# Shaping a minibinder to the helical surface of MobC

A single phenylalanine provides the only aromatic side chain in the site examined here, a largely helical surface on which leucines and valines mingle with polar and charged residues. The site belongs to MobC, a plasmid mobilization relaxosome protein from Vibrionaceae.

Target sequence, possibly one domain of the protein: MPKKENRNVPISFRLTESEYSPFKLILETTELTRTEFFRRVFLNNEYHFDVKEKPSQDYERLLFLFNKTSNNLNQVAHKLNSAYRGDVVSEKVYLETLNNLVSIERLLRGALEKC

Starting binder, 87 residues: MLEEEWEAFRRIIPVIFGLEGLAELIDEMIELGLIDEEELAEIIERLPKVFYELYIQTGEIDSPEEREYFERFLEAFAEFREERRRR

The predicted pose of the binder on its target:
Amino acid sequence: MPKKENRNVPISFRLTESEYSPFKLILETTELTRTEFFRRVFLNNEYHFDVKEKPSQDYERLLFLFNKTSNNLNQVAHKLNSAYRGDVVSEKVYLETLNNLVSIERLLRGALEKC
Amino acid sequence: MLEEEWEAFRRIIPVIFGLEGLAELIDEMIELGLIDEEELAEIIERLPKVFYELYIQTGEIDSPEEREYFERFLEAFAEFREERRRR
């Protein structure tokens, strides 16, 4: 009789062509099915995904504040786009302001993901 | 260190920029060590530029008093940073 651990949990996913490409040669040269190959990759764990296991109270608070901030930054970006289309700001000012805005958002998002 | 610069700057964010949570978000990130000194300096440098250019040119800062307050803050902040660098 097998051990009590059957593979009862279905998991499915899809990859883009570029995501799959690095594994294509290996899968062509192995006897493993795609399912078994990727199962072994995940279970051998030589490779850590940065997946947050459980939100802490700190993370939940940060996520709330970040979402609120992100919505406000999107409103600023909308105002910037409208000002550019209305010829209120020059193309130079538009591009510099957009670059600053995107840089701030990217930096805050990166900091959140370190949590 | 940039904490004194941040302390001065964070008090103006909700008043002038109207971004209620931004100062609080950054404070929490600093306390948790999620933003290093270089990252904080980048935010302090970029954020006023976004709001100064956009808000002045779109009329969101349309009173002389608000404009003068914002401009005095930027001047004081730049002088404060310059004084810290001389040490």
């Amino acid at each position: 009789m097998p051990k009590k651990e059957n593979r009862n949990v279905p998991i499915s996913f899809r990859l883009t062509e570029s995501e799959y490409s690095p594994f294509k040669l290996i899968l062509e040269t192995t006897e493993l099915t795609r399912t078994e190959f990727f199962r072994r990759v995940f279970l051998n764990n030589e490779y850590h995904f940065d997946v947050k296991e459980k939100p802490s109270q700190d993370y939940e608070r940060l996520l709330f504040l970040f979402n609120k901030t992100s919505n406000n930054l999107n409103q600023v970006a909308h105002k910037l786009n409208s000002a550019y289309r209305g010829d209120v700001v020059s193309e130079k000012v538009y591009l510099e302001t957009l670059n600053n805005l995107v840089s701030i958002e990217r930096l805050l998002r990166g900091a959140l993901e370190k949590c | 260190m940039l904490e004194e610069e941040w302390e001065a700057f964070r008090r103006i964010i909700p008043v002038i920029f109207g971004l209620e949570g931004l100062a609080e978000l950054i404070d929490e990130m600093i306390e948790l060590g999620l933003i290093d000194e270089e990252e904080l300096a980048e935010i302090i440098e970029r954020l006023p530029k976004v709001f100064y250019e956009l808000y002045i040119q779109t009329g969101e800062i349309d009173s002389p008093e608000e404009r003068e307050y914002f401009e005095r803050f930027l001047e004081a902040f730049a002088e404060f940073r310059e004084e810290r660098r001389r040490r």

The binder met the target mainly through its second and third helices and the adjoining loops. Each round made one replacement in the running best and compared the variant with it. All structures and binding effects described here were predicted by computation, and none was measured.

## The middle of the site and the target's C-terminal end

Round 1 introduced L25F in binder helix 2, where the leucine lay against target L65, F66, T69 and L108. The replacement was strongly disfavored by the calculation. The variant could not be placed on the target with confidence, so its contacts were unknown. A rigid ring may have been too bulky for a position with so many close neighbors.

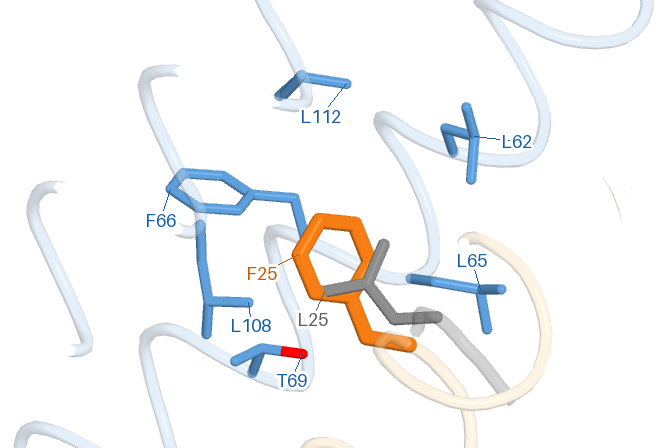
L25F among target L65, F66, T69 and L108, with the old side chain in gray, the new one in orange and target residues in blue. Dashes in these pictures mark polar contacts in a single prediction; only those that persist from model to model count as bonds in the text.

Round 2 tested E39Y in helix 3, at a glutamate that touched target L107 and formed a salt bridge with K114. The calculation disfavored it heavily, and the starting design remained the running best. No reliable bound structure emerged. Tyrosine removed a charge and added a ring at once, and either might have been responsible.

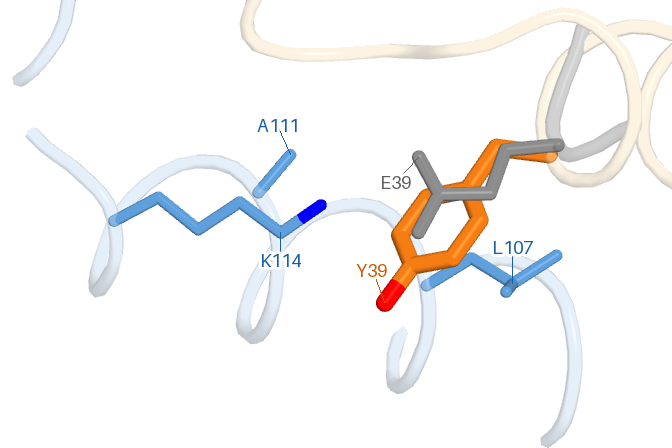
E39Y beside target L107, A111 and K114.

## The far end of binder helix 3

In round 3, E53V replaced a glutamate that rested on target V93. This variant was favored by the calculation and became the running best. The valine kept that contact and also reached target T97. A compact nonpolar group probably suited the methyl groups of these residues better than a carboxylate, which is costly to shield from water.

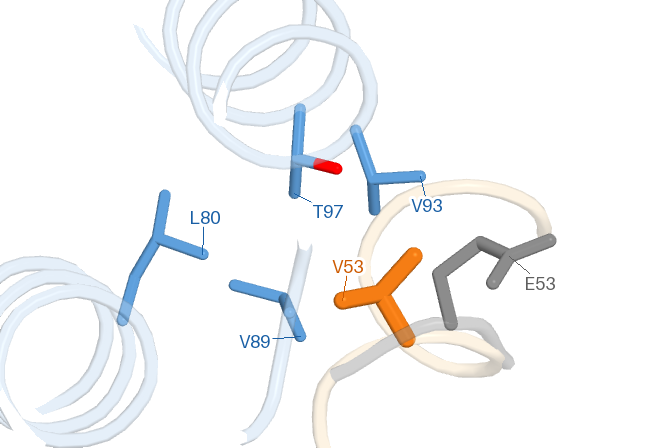
E53V near target V93 and T97.

Round 4 made L54V next door, where the leucine now touched target V76 and L80. The calculation favored the replacement, and it was carried forward with E53V. The valine held both contacts and added target K79, while binder Y55 came to rest on V76 and K79, and binder T58 on V88. The shorter side chain seemed to let this end of the helix settle closer, bringing its neighbors into the interface.

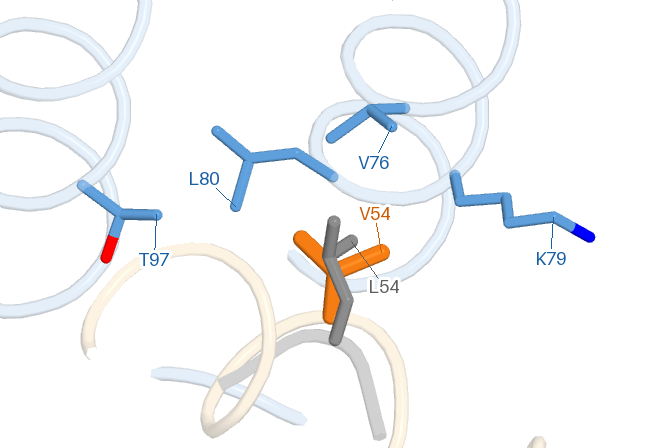
L54V facing target V76, K79 and L80.

## Binder helix 2 and the loop before it

Round 5 tried L25N, at the leucine surrounded by target L65, F66, T69 and L108. The calculation was indifferent, and the running best stood. Asparagine lost F66 and L108 but stayed against L65 and T69, forming a hydrogen bond to the latter. Binder I26 picked up L108, while binder E28 drew near the like-charged target D58. These gains and losses may have roughly cancelled.

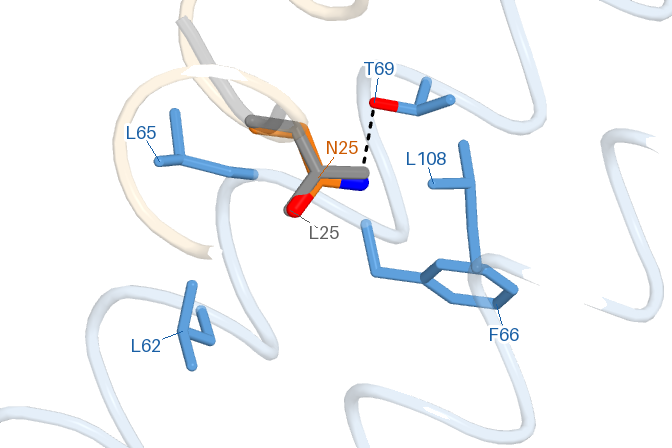
L25N among target L65, F66, T69 and L108.

The replacement in round 6 was L22T. This leucine, early in helix 2, leaned on target T69 and made a backbone hydrogen bond to N72. The variant was neither favored nor disfavored by the calculation and was set aside. Threonine retained the T69 contact without the hydrogen bond, suggesting that neither that bond nor the larger side chain was essential.

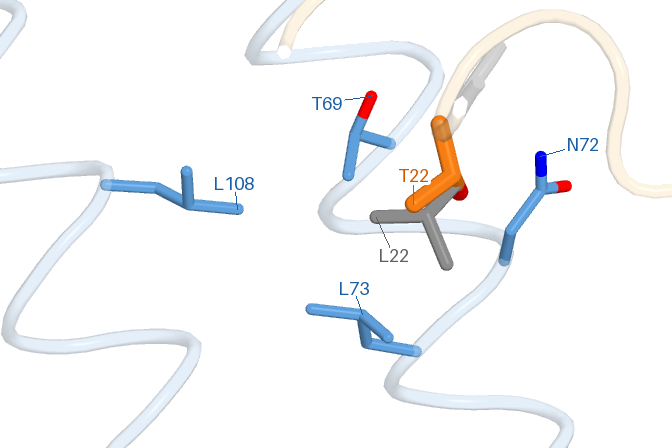
L22T next to target T69 and N72.

Round 7 placed L19H in the preceding loop, where the leucine lay on target N72. Favored by the calculation, the histidine joined the two valines in the running best. It formed a hydrogen bond to N72 and packed against target K68. Binder F17 also gained contact with N72 and V76, although a backbone hydrogen bond from binder G21 to T69 disappeared. A polar ring plausibly matched the asparagine's amide better than leucine had, but the repositioned F17 could also have contributed.

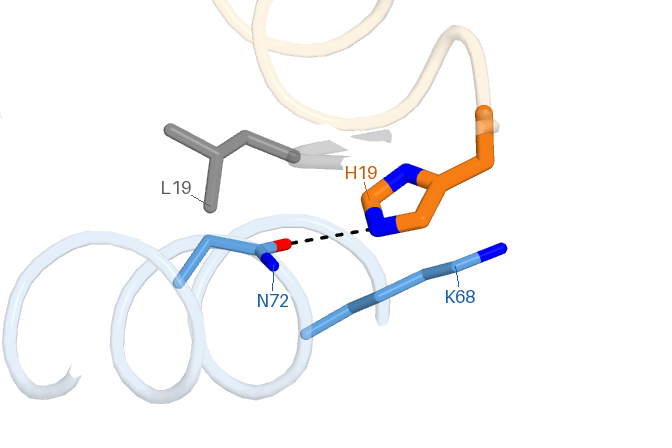
L19H by target K68 and N72, with the old binder overlaid on the new pose.

## Along both binder helices and their flanking loops

Round 8 examined Q57M near the end of helix 3, where glutamine only grazed target V88 and V93. The calculation registered no real difference, and glutamine stayed. Methionine merely brushed V88 and V89, so its more hydrophobic side chain apparently found little surface to cover.

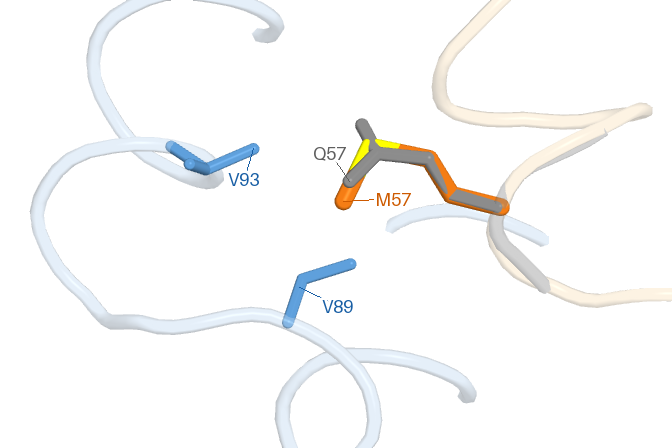
Q57M near target V89 and V93.

In round 9, R46K altered a helix 3 arginine that lay across target N100, S103 and I104 and hydrogen-bonded to N100. The two designs came out about level in the calculation, and arginine was retained. Lysine covered the same residues and bonded to S103 instead. Either long side chain seemed able to offer a hydrocarbon stem to the isoleucine and a donor to a polar neighbor.

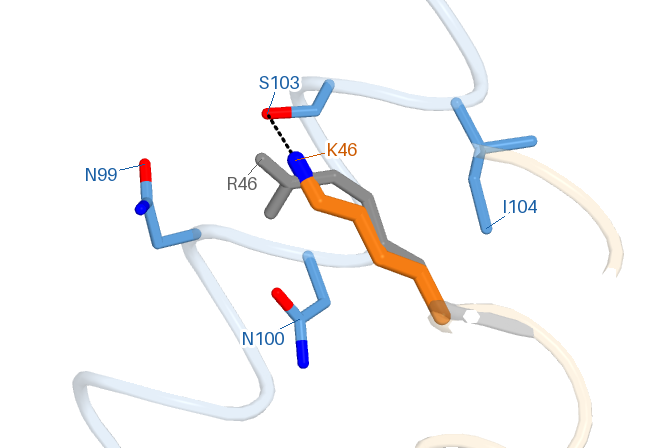
R46K across target N100, S103 and I104.

Round 10 applied L25F to the current running best, in which the leucine touched target L62, L65, F66 and T69. The calculation disfavored it, though less severely than in round 1. Phenylalanine kept these contacts and reached L108, but binder M29 lost its own contact with that residue. The ring seemed to take space from a neighbor. Together with the neutral asparagine result, this suggested that size mattered more than hydrophobicity here.

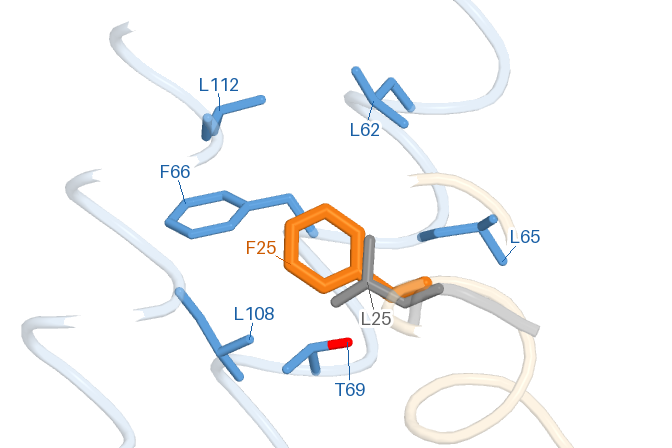
L25F amid target L62, L65, F66, T69 and L108.

Round 11 brought I35V to the loop between helices 2 and 3, where isoleucine rested on target L107. The calculation showed no clear preference, leaving the running best unchanged. Valine made only glancing contact with L107 and A111, so the packing given up was probably of minor value.

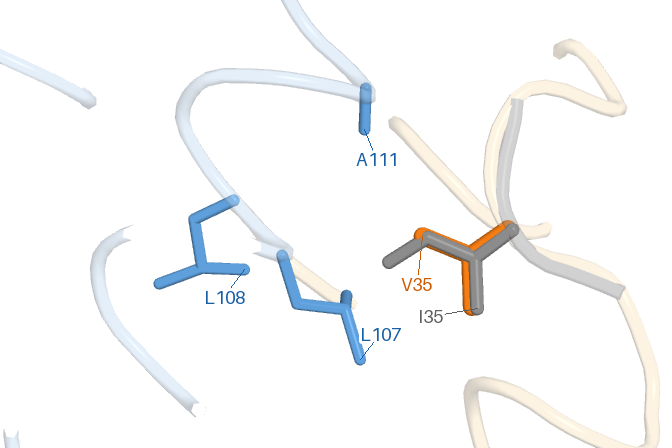
I35V beside target L107 and A111.

Round 12 tested E60W in the loop after helix 3, where glutamate lay against target K79 and formed a salt bridge with it. This replacement was disfavored by the calculation and dropped. Tryptophan scarcely reached the lysine, binder H19 lost its hydrogen bond to N72, and binder Y55 came off V76. Beyond removing the charge pair, the large ring may have disturbed the seating of this whole region.

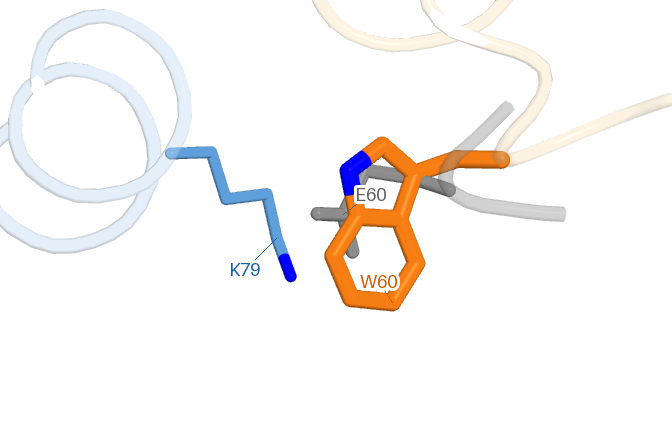
E60W near target K79.

In round 13, I43R replaced a helix 3 isoleucine that packed against target L107. The calculation disfavored the variant by a wide margin. It yielded no trustworthy complex from which to read contacts. A long, charged side chain would plausibly be hard to accommodate on the nonpolar strip formed by target I104, L107 and L108.

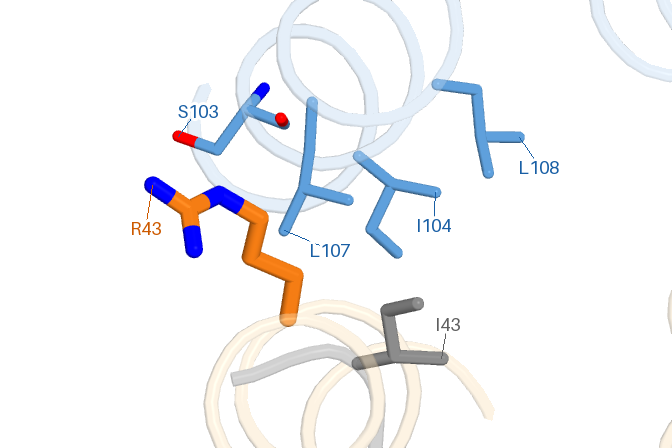
I43R by target I104, L107 and L108, with the variant overlaid on the earlier design's pose.

## The patch around target V76 and K79

Round 14 made V54W, at the valine seated against target V76, K79 and L80. It was sharply disfavored by the calculation. Tryptophan touched V76 and K79 but not L80. Binder H19 gained packing on N72, yet F17 lost it, and Y55 left both V76 and K79. The bulky ring probably propped the helix away from the target.

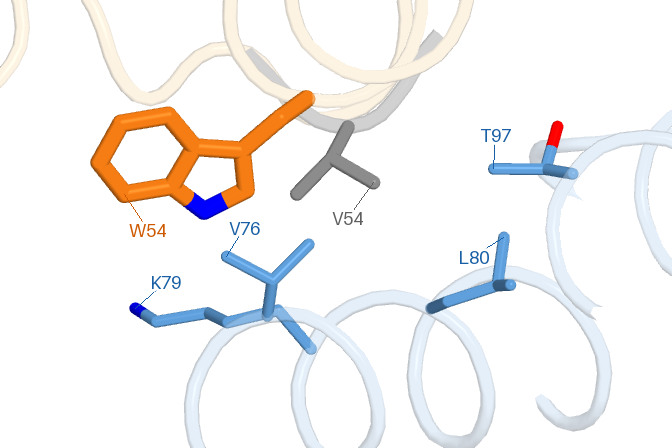
V54W facing target V76, K79 and L80.

With V54L, round 15 put the original leucine in place of that same valine on target V76, K79 and L80. The calculation strongly disfavored the reversal, and valine remained. As with tryptophan, the L80 contact and the packing of binder Y55 were lost, and a new salt bridge between binder E24 and target R61 did not compensate. The comparisons at this position all suggested that a short side chain left room for Y55 to engage.

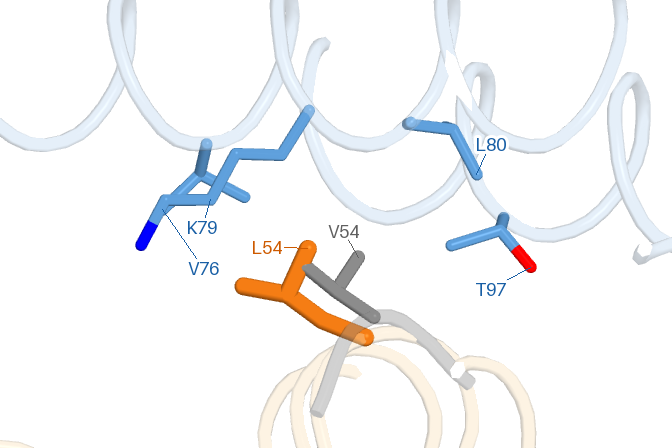
V54L against target V76, K79 and L80.

Round 16 tried E60L, at the glutamate paired with target K79. The calculation rated it about equal to the running best, which was kept. Leucine still packed against the lysine, although it could form no salt bridge. The charge pair therefore appeared dispensable, and the penalty for tryptophan more likely reflected bulk or poor packing.

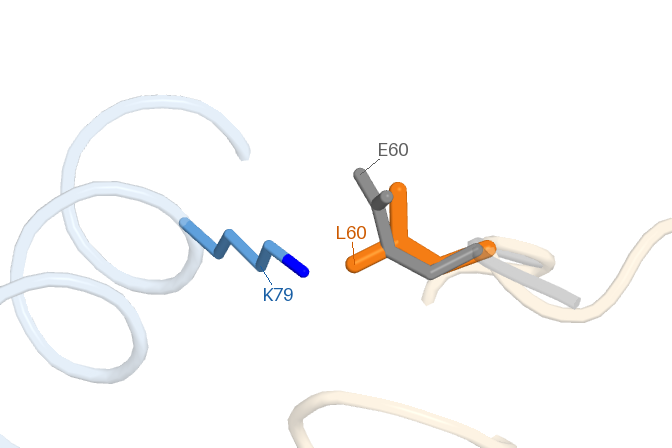
E60L next to target K79.

## The loop against the target's C-terminus

Round 17 introduced L34M at a leucine that touched target A111, K114 and C115, with a backbone hydrogen bond to K114. The variant was disfavored by the calculation and was not kept. Methionine retained A111 and C115 and reached L62 and L112, but lost both the packing and the hydrogen bond with K114. The flexible side chain may have drawn the loop toward the leucines at the expense of its hold on the lysine.

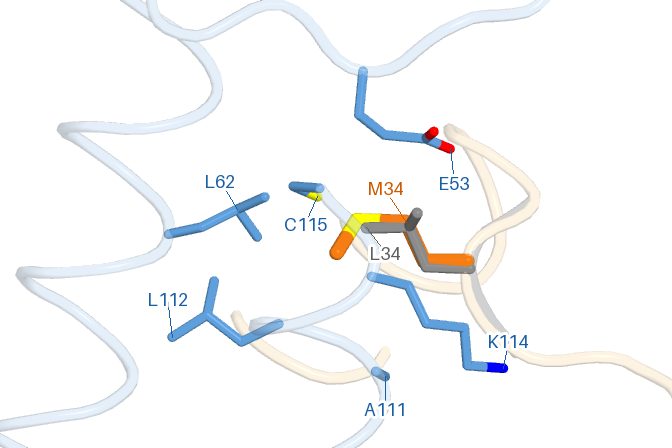
L34M among target L62, A111, L112, K114 and C115.

## What the MobC surface asks of a binder

The best design overall carried L19H/E53V/L54V. The calculation favored it greatly over the starting binder and modelled its interface with confidence.

Final sequence: MLEEEWEAFRRIIPVIFGHEGLAELIDEMIELGLIDEEELAEIIERLPKVFYVVYIQTGEIDSPEEREYFERFLEAFAEFREERRRR

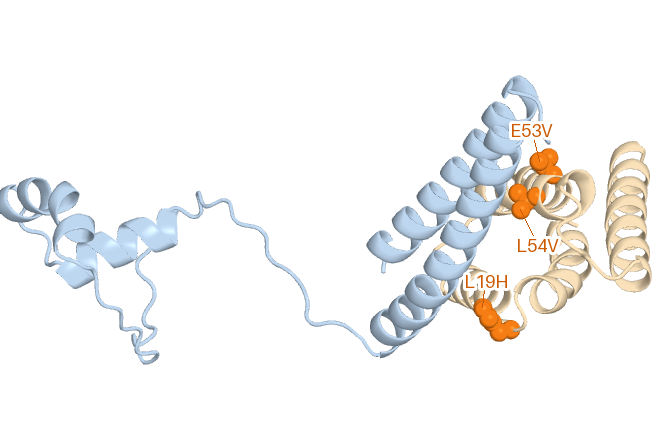
The final complex, with the target in pale blue, the binder in pale orange and the side chains that differ from the start as orange spheres.

The predictions favored compact nonpolar residues at the far end of helix 3: valine at binder position 53 against target V93 and T97, and valine at 54 against V76, K79 and L80, with binder Y55 packed alongside. Near target K68 and N72, they favored histidine at position 19, able both to pack and to hydrogen-bond.

Toward the target's C-terminus, the predictions supported keeping binder I43 on L107, and binder L34 and E39 on K114. Binder M29, L47 and V50 supplied further nonpolar packing along that target helix, although they were never varied. Position 25 accepted leucine or asparagine, 46 arginine or lysine, and 60 glutamate or leucine, while the replacements at 22, 35 and 57 made little predicted difference.

The changes to avoid, according to the predictions, were aromatic replacements at 25, 39, 54 and 60, leucine at 54, arginine at 43 and methionine at 34. Across this surface, the calculation tended to favor side chains that fitted their own patch while leaving their neighbors room to reach the target.